# Redesigning a minibinder against an HslVU ATPase subunit-like protein

The target was the ATPase subunit-like protein of the ATP-dependent protease HslVU (ClpYQ) from Marinobacter lipolyticus.

Target sequence: MNNDLFEKATRLNETLFEQFSKAAEMQMDAFRRYADVTMEQAQKVSEVRDLEGLKAVTGDQAETLKSLSEQFSNDWKAWQDYFNETREQVRKVFEKAPEPDATPAKTTPKAAK

Starting binder sequence: SAAEAARRAAEMTRRNARRLRRLARELIEREGLGEEESEELLELVEELISIQSGILSIFLFFAAASQ

Folding the sequences together gives this model.
């Protein structure tokens, strides 16, 4: 019993650390991408001097926002995959977790017979 | 830090919005734009400001999630 609980706790800790490390990498990668685009667009806007420049930059930035929105959708999907993977890895640590007693009364498990 | 980057980006966006609105007024006067052309220019400026706000919002989301 103590060995089994210790092994599950150890595996859980390793799993959470690995998943946290992956989340940190995903977040840093996304942050860098969005920061780069944000700074680049702000610079382009600061250089606008006339009507033609304003039209060109507005069109360029509209396309950029569309591209960022698609990128955001992809990142959201990656986060969904990450959460599903984490949930699955935690479930594997507690392989006995899927013993749901559907008894509606708050009956004790010992009365399952 | 993510918080410092977020503050800088928001400040740059606000500064650009003020600059763009000023530029629009200067262009109307300097180019002698008619009423229709002036309305189109002001609408274009507000569209660009809105797009900048959208880009900033995506970045702020990830900056907040970072800390």
């Amino acid at each position: 019993m103590n060995n089994d609980l210790f092994e599950k706790a150890t595996r859980l800790n390793e799993t959470l650390f690995e998943q946290f490390s992956k989340a940190a990498e995903m977040q840093m990668d996304a942050f860098r991408r969005y920061a780069d685009v944000t700074m680049e667009q702000a610079q382009k806007v600061s250089e606008v001097r006339d009507l033609e420049g304003l039209k060109a930059v507005t069109g360029d930035q509209a396309e950029t926002l569309k591209s960022l929105s698609e990128q955001f959708s992809n990142d959201w999907k990656a986060w969904q995959d990450y959460f599903n993977e984490t949930r699955e890895q935690v479930r594997k640590v507690f392989e006995k977790a899927p013993e749901p007693d559907a008894t509606p009364a708050k009956t004790t498990p010992k009365a399952a017979k | 830090s993510a918080a410092e980057a977020a503050r800088r980006a928001a400040e740059m966006t606000r500064r650009n919005a003020r600059r763009l609105r000023r530029l629009a007024r200067e262009l109307i006067e300097r180019e002698g734009l008619g009423e229709e052309e002036s309305e189109e220019l002001l609408e274009l400026v507000e569209e660009l400001i809105s797009i900048q706000s959208g880009i900033l919002s995506i970045f702020l989301f990830f900056a907040a999630a970072s800390q």

Nothing here was measured; every structure and outcome is a computed prediction.

1. Binder phenylalanine 62 was mutated to tyrosine and serine 66 to leucine. Phe62 had touched target Ala30, Tyr34, Phe72 and Asp75, while its backbone and Ser66 hydrogen-bonded to target Gln27. The predicted outcome for target engagement was an improvement, and this variant became the running best. Both bonds disappeared, but Tyr62 kept its ring contacts and hydrogen-bonded to target Asp75, while Leu66 lay against target Gln27, Met28 and Phe31. The added hydroxyl, the greater nonpolar coverage or both may have helped.

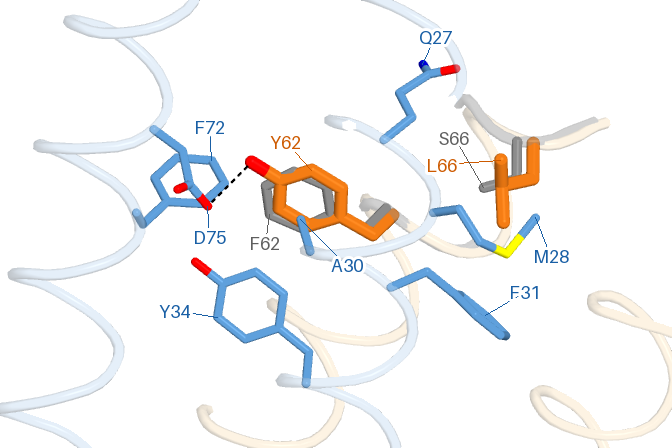
Phenylalanine 62 to tyrosine and serine 66 to leucine, with old side chains gray, new ones orange, and target residues including Gln27, Phe31 and Asp75 blue. Here and below, any dashes link polar atoms that lie close in one sampled model; some don't hold up in repeat predictions, and the text doesn't count them.

2. Binder leucine 44 was mutated to alanine and isoleucine 55 to leucine. Leu44 had contacted target Leu54, Lys55 and Thr58; Ile55 had met target Thr38, Gln41, Leu65 and Leu68. The variant was predicted to bind far less avidly than the running best. It could not be placed reliably on the target, so no contacts explained the loss.

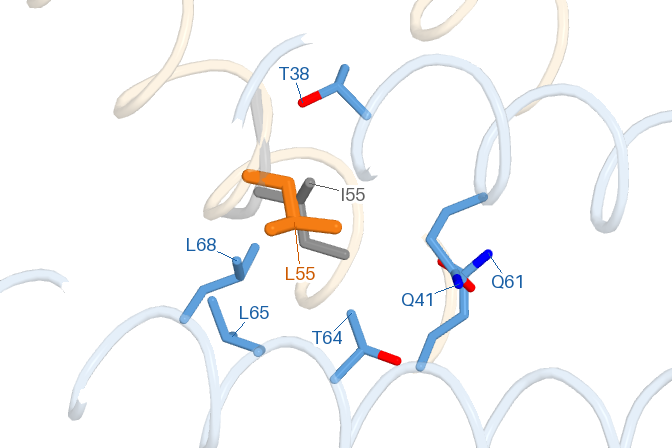
Isoleucine 55 to leucine, overlaid on the earlier design's pose, with target Thr38, Gln41, Leu65 and Leu68.

3. Binder isoleucine 55 was mutated to asparagine and isoleucine 58 to histidine. Both had touched target Leu68, with Ile58 also reaching target Tyr34. Carrying these mutations, the binder was expected to attach much less firmly. No dependable complex emerged, but polar side chains plausibly suited this largely hydrophobic patch poorly.

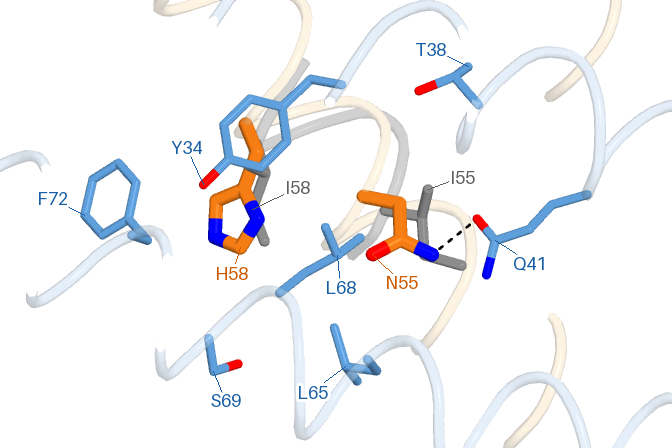
Isoleucine 55 to asparagine and isoleucine 58 to histidine, with target Tyr34, Leu65 and Leu68.

4. Binder leucine 44 was mutated to alanine, leucine 48 to tyrosine and isoleucine 55 to leucine. Leu48, between the other two on the second helix, had contacted target Val45, Val57, Thr58 and Gln61. In the model, binding appeared no better or worse, and the running best stood. Tyr48 hydrogen-bonded to target Gln41, Ala44 only grazed the surface, and Leu55 met target Val37, Thr38 and Leu68. Tyr48 alone distinguished this variant from variant 2, so it offset that large loss, perhaps by adding a polar anchor while preserving nonpolar contact.

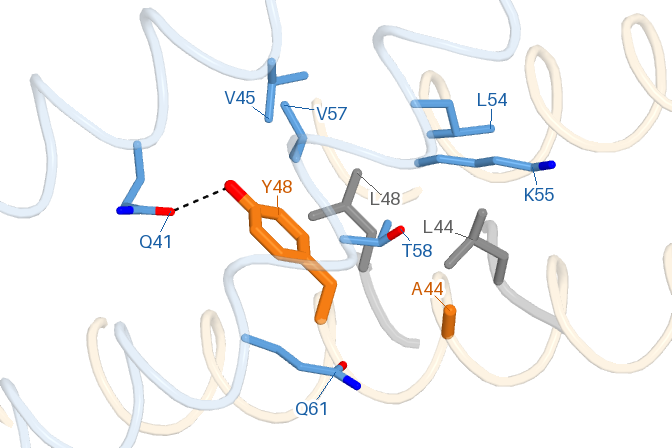
Leucine 48 to tyrosine and leucine 44 to alanine, with target Gln41, Val45, Leu54 and Thr58.

5. Binder leucine 44 was mutated to isoleucine, isoleucine 58 to leucine and phenylalanine 59 to glycine. All three had faced the target, with Phe59 covering its Phe31, Tyr34, Ala35 and Thr38. Predicted recognition of the target was much poorer, and the binding geometry was uncertain. Glycine removes the ring and tends to destabilize helices, making it a likely but unproven cause.

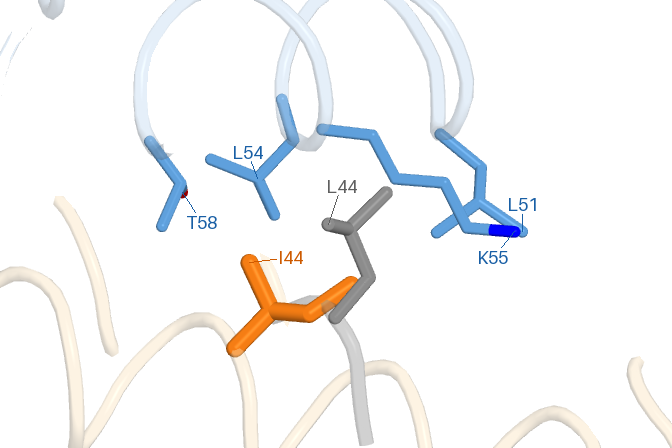
Leucine 44 to isoleucine, with target Leu51, Leu54, Lys55 and Thr58.

6. Binder arginine 30 was mutated to tyrosine and leucine 44 to methionine. Arg30 had brushed target Arg49 and Asp50, while Leu44 rested on target Leu54, Lys55 and Thr58. The computed outcome for engagement was a loss. Tyr30 found no lasting partner, and neither Met44 nor binder Glu47 retained contact with target Thr58. Looser packing there, or removal of a positive charge near target Asp50, may have been responsible.

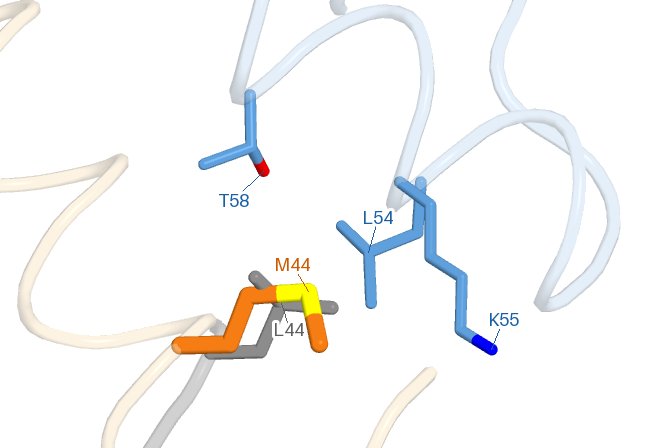
Leucine 44 to methionine, with target Leu54, Lys55 and Thr58.

7. Binder arginine 30 was mutated to asparagine, isoleucine 55 to lysine and leucine 66 to asparagine. Arg30 had been peripheral, whereas Ile55 covered target Leu65 and Leu68, and Leu66 covered target Met28 and Phe31. With these mutations, the binder was predicted to attach far less firmly. No trustworthy arrangement was found; burying a charge and an amide against nonpolar surfaces was probably costly.

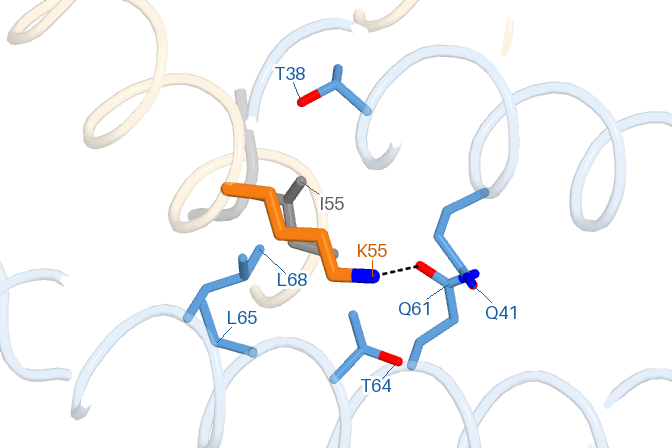
Isoleucine 55 to lysine, with target Thr38, Leu65 and Leu68.

8. Binder asparagine 16 was mutated to glutamate and isoleucine 51 to threonine. Asn16 had hydrogen-bonded to the backbone of target Ala42, and Ile51 had touched target Gln61, Ala62 and Leu65. In the model, the pair appeared to leave the binder much worse at binding. Its placement was unresolved, but either mutation could have hurt: glutamate cannot donate asparagine's hydrogen bond, and threonine offers less nonpolar surface.

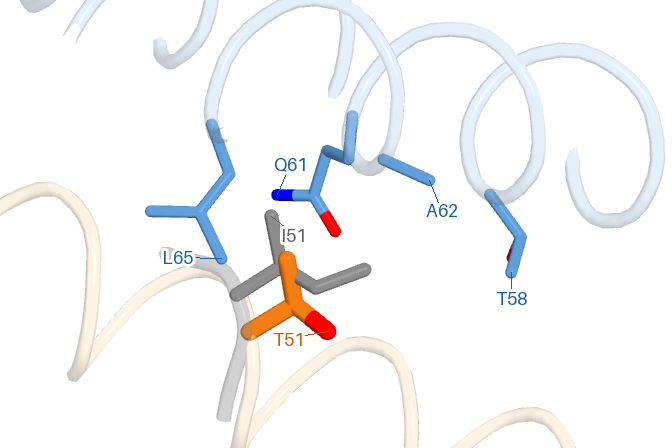
Isoleucine 51 to threonine, with target Gln61, Ala62 and Leu65.

9. Binder alanine 9 was mutated to tyrosine and glutamate 47 to histidine. Ala9 had skimmed target Thr38 and Met39, and Glu47 had leaned on target Thr58. Modelled recognition was poorer. Tyr9 reached target Thr38, but His47 scarcely met target Thr58, and binder Leu48, Gln52 and Ile55 each lost contact with a neighbor on the target. The bulky ring may have nudged the helices apart.

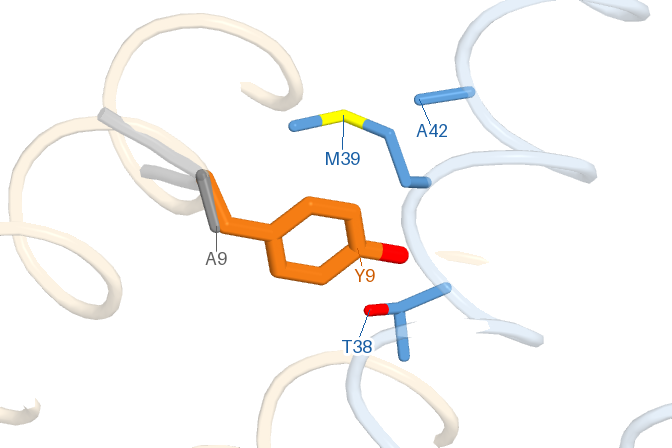
Alanine 9 to tyrosine, with target Thr38, Met39 and Ala42.

10. Binder alanine 2 was mutated to isoleucine and alanine 9 to tryptophan. Ala2 had touched target Phe31, and Ala9 lay near target Thr38 and Met39. The predicted outcome for engagement was a large loss, with no reliable bound structure. Crowding at position 9 would fit this and the preceding variant, although neither tested it alone.

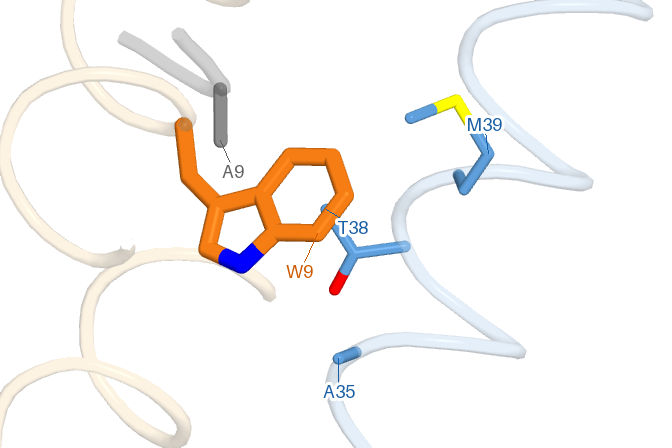
Alanine 9 to tryptophan, with target Ala35, Thr38 and Met39.

11. Binder alanine 2 was mutated to proline and isoleucine 51 to leucine. Ala2 had contacted target Phe31, and Ile51 target Gln61, Ala62 and Leu65. The variant was expected to bind more avidly than the running best, and replaced it. Pro2 kept its partner, Leu51 lost target Leu65, and binder Ile55 gained target Thr64. Proline is often tolerated at the start of a helix, but these small shifts did not clearly explain the gain.

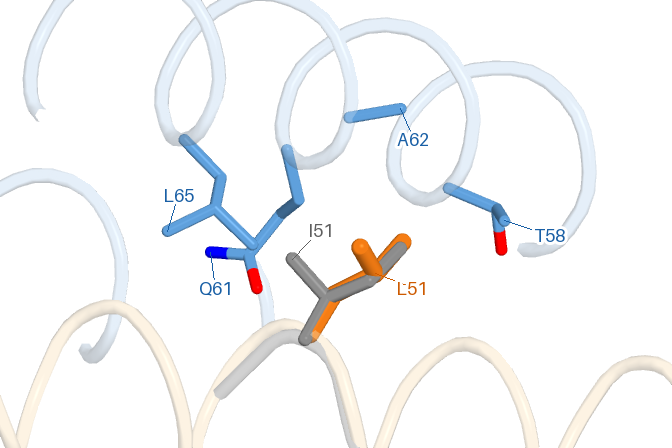
Isoleucine 51 to leucine, with target Gln61, Ala62 and Leu65.

12. Binder glutamate 11 was mutated to arginine, leucine 27 to serine and isoleucine 55 to leucine. Glu11 had lacked a steady partner, Leu27 had touched target Asp50, and Ile55 sat among target Thr38, Gln61, Thr64, Leu65 and Leu68. So altered, the binder was predicted to attach much less firmly. Arg11 stayed unengaged, Ser27 met target Leu51, and Leu55 shifted toward target Val37. Binder Leu44 and Glu47 lost contacts along target Leu54, Lys55 and Thr58, though no single cause was evident.

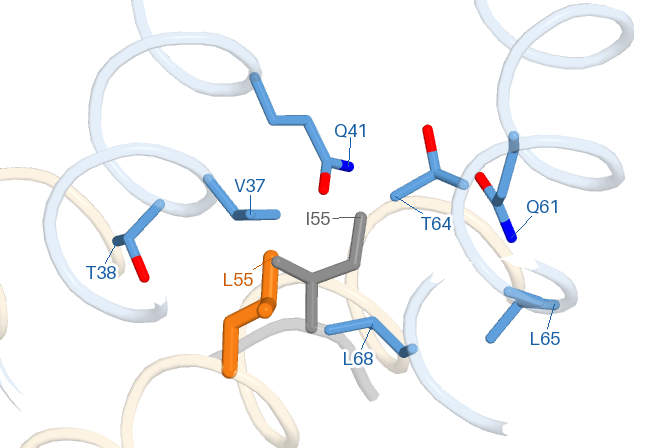
Isoleucine 55 to leucine, with target Val37, Thr38, Leu65 and Leu68.

13. Binder leucine 27 was mutated to serine, isoleucine 55 to leucine and phenylalanine 59 to valine. The first two started from the contacts just described, and Phe59 had covered target Phe31, Tyr34, Ala35 and Thr38. In the model, the binder appeared better at binding, and all three mutations were carried forward. Val59 kept those partners, Ser27 met target Leu51, and Leu55 touched target Val37, Thr38, Gln41 and Leu68, with a backbone hydrogen bond to Thr38. The smaller valine may have let Leu55 settle, but this variant also differed from variant 12 in retaining binder Glu11.

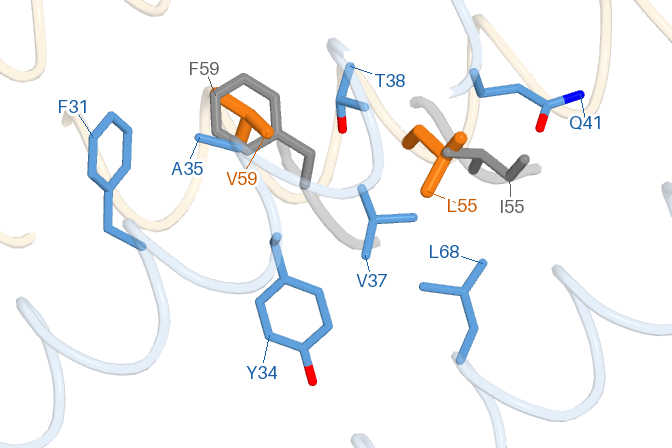
Isoleucine 55 to leucine and phenylalanine 59 to valine, with target Phe31, Tyr34, Val37 and Thr38.

14. Binder leucine 23 was mutated to isoleucine and glutamate 31 to alanine. Leu23 had rested against target loop residues Arg49 and Asp50, and Glu31 had grazed target Leu51. Predicted recognition was essentially unchanged, and the running best stood. Ile23 added target Val48, while binder Ala31 and Ser27 lost touch with target Leu51, possibly an even trade.

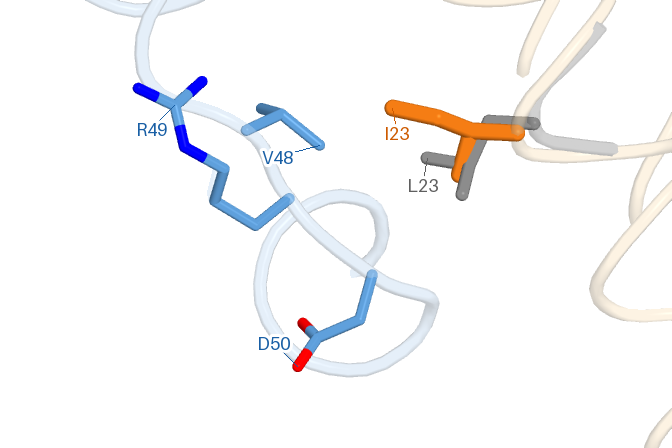
Leucine 23 to isoleucine, with target Val48, Arg49 and Asp50.

15. Binder glutamine 52 was mutated to leucine and isoleucine 58 to serine. Gln52 had contacted target Gln41 and Ala42, and Ile58 target Tyr34 and Phe72. The computed outcome for engagement was a loss. Leu52 retained only target Gln41, Ser58 only target Tyr34, and binder Asn16 lost its hydrogen bond. Serine was perhaps too small and polar for the aromatic patch, though losing the glutamine could also have mattered.

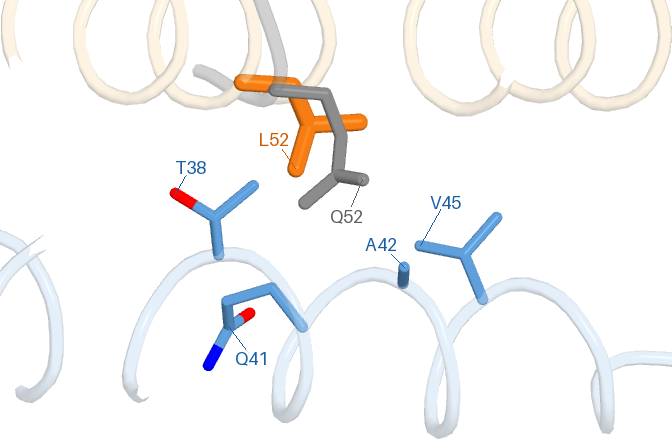
Glutamine 52 to leucine, with target Gln41, Ala42 and Val45.

16. Binder leucine 23 was mutated to isoleucine and leucine 48 to tyrosine. Leu23 had touched target Arg49 and Asp50, and Leu48 target Leu54, Val57, Thr58 and Gln61. The variant was predicted to bind more avidly than the running best, and both mutations were kept. Ile23 again added target Val48. Tyr48 reached target Val45 and hydrogen-bonded to target Gln41 and, through its backbone, Gln61, although binder Asn16 and Arg19 lost bonds to the target backbone. Variants 4 and 14 pointed to tyrosine, with its nonpolar ring and polar tip, as the likelier contributor.

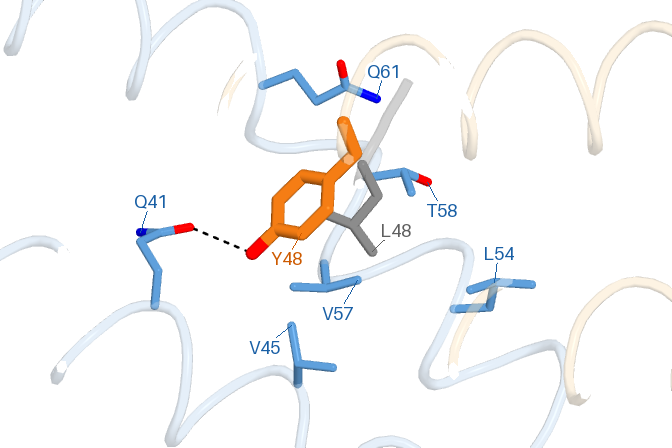
Leucine 48 to tyrosine, with target Gln41, Val45, Val57 and Gln61.

Variant 16 was the best design overall, with a confidently modelled interface and far better predicted binding than the starting binder. It carried Pro2, Ile23, Ser27, Tyr48, Leu51, Leu55, Val59, Tyr62 and Leu66.

Final binder sequence: SPAEAARRAAEMTRRNARRLRRIARESIEREGLGEEESEELLELVEEYISLQSGLLSIVLFYAAALQ

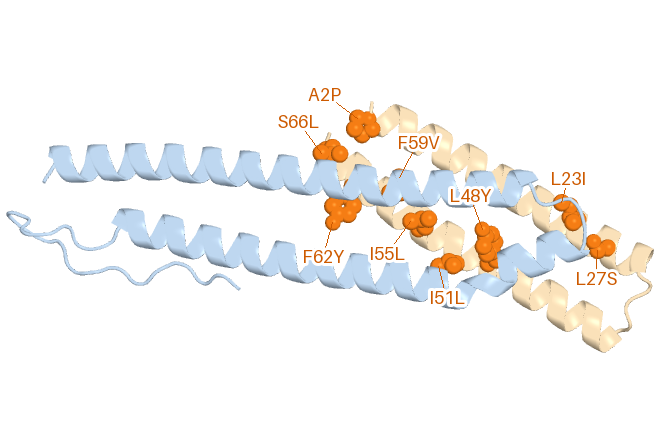
The whole final complex, with the target pale blue, the binder pale orange, and side chains that differ from the start as orange spheres.

The predictions favored a largely hydrophobic stripe along the binder's second helix. Aliphatic residues at binder positions 51, 55, 58 and 59 covered target Phe31, Tyr34, Val37, Leu65 and Leu68, and leucine at 66 extended the stripe to target Met28. Tyrosine suited positions 48 and 62, where a ring could pack and also hydrogen-bond, in the final model to target Gln41 and Trp79 respectively. Binder Gln52 also bonded to target Gln41. On the first helix, Pro2 met target Phe31, while Ile23 and Ser27 followed the target from Val48 to Leu51.

The predictions disfavored variants with polar or charged residues in the stripe's aliphatic positions, glycine at binder position 59, or large aromatics at position 9, although each was tested alongside other mutations. Even a conservative choice depended on its surroundings: leucine at binder position 55 was tolerated only in variants that also carried Tyr48 or Val59.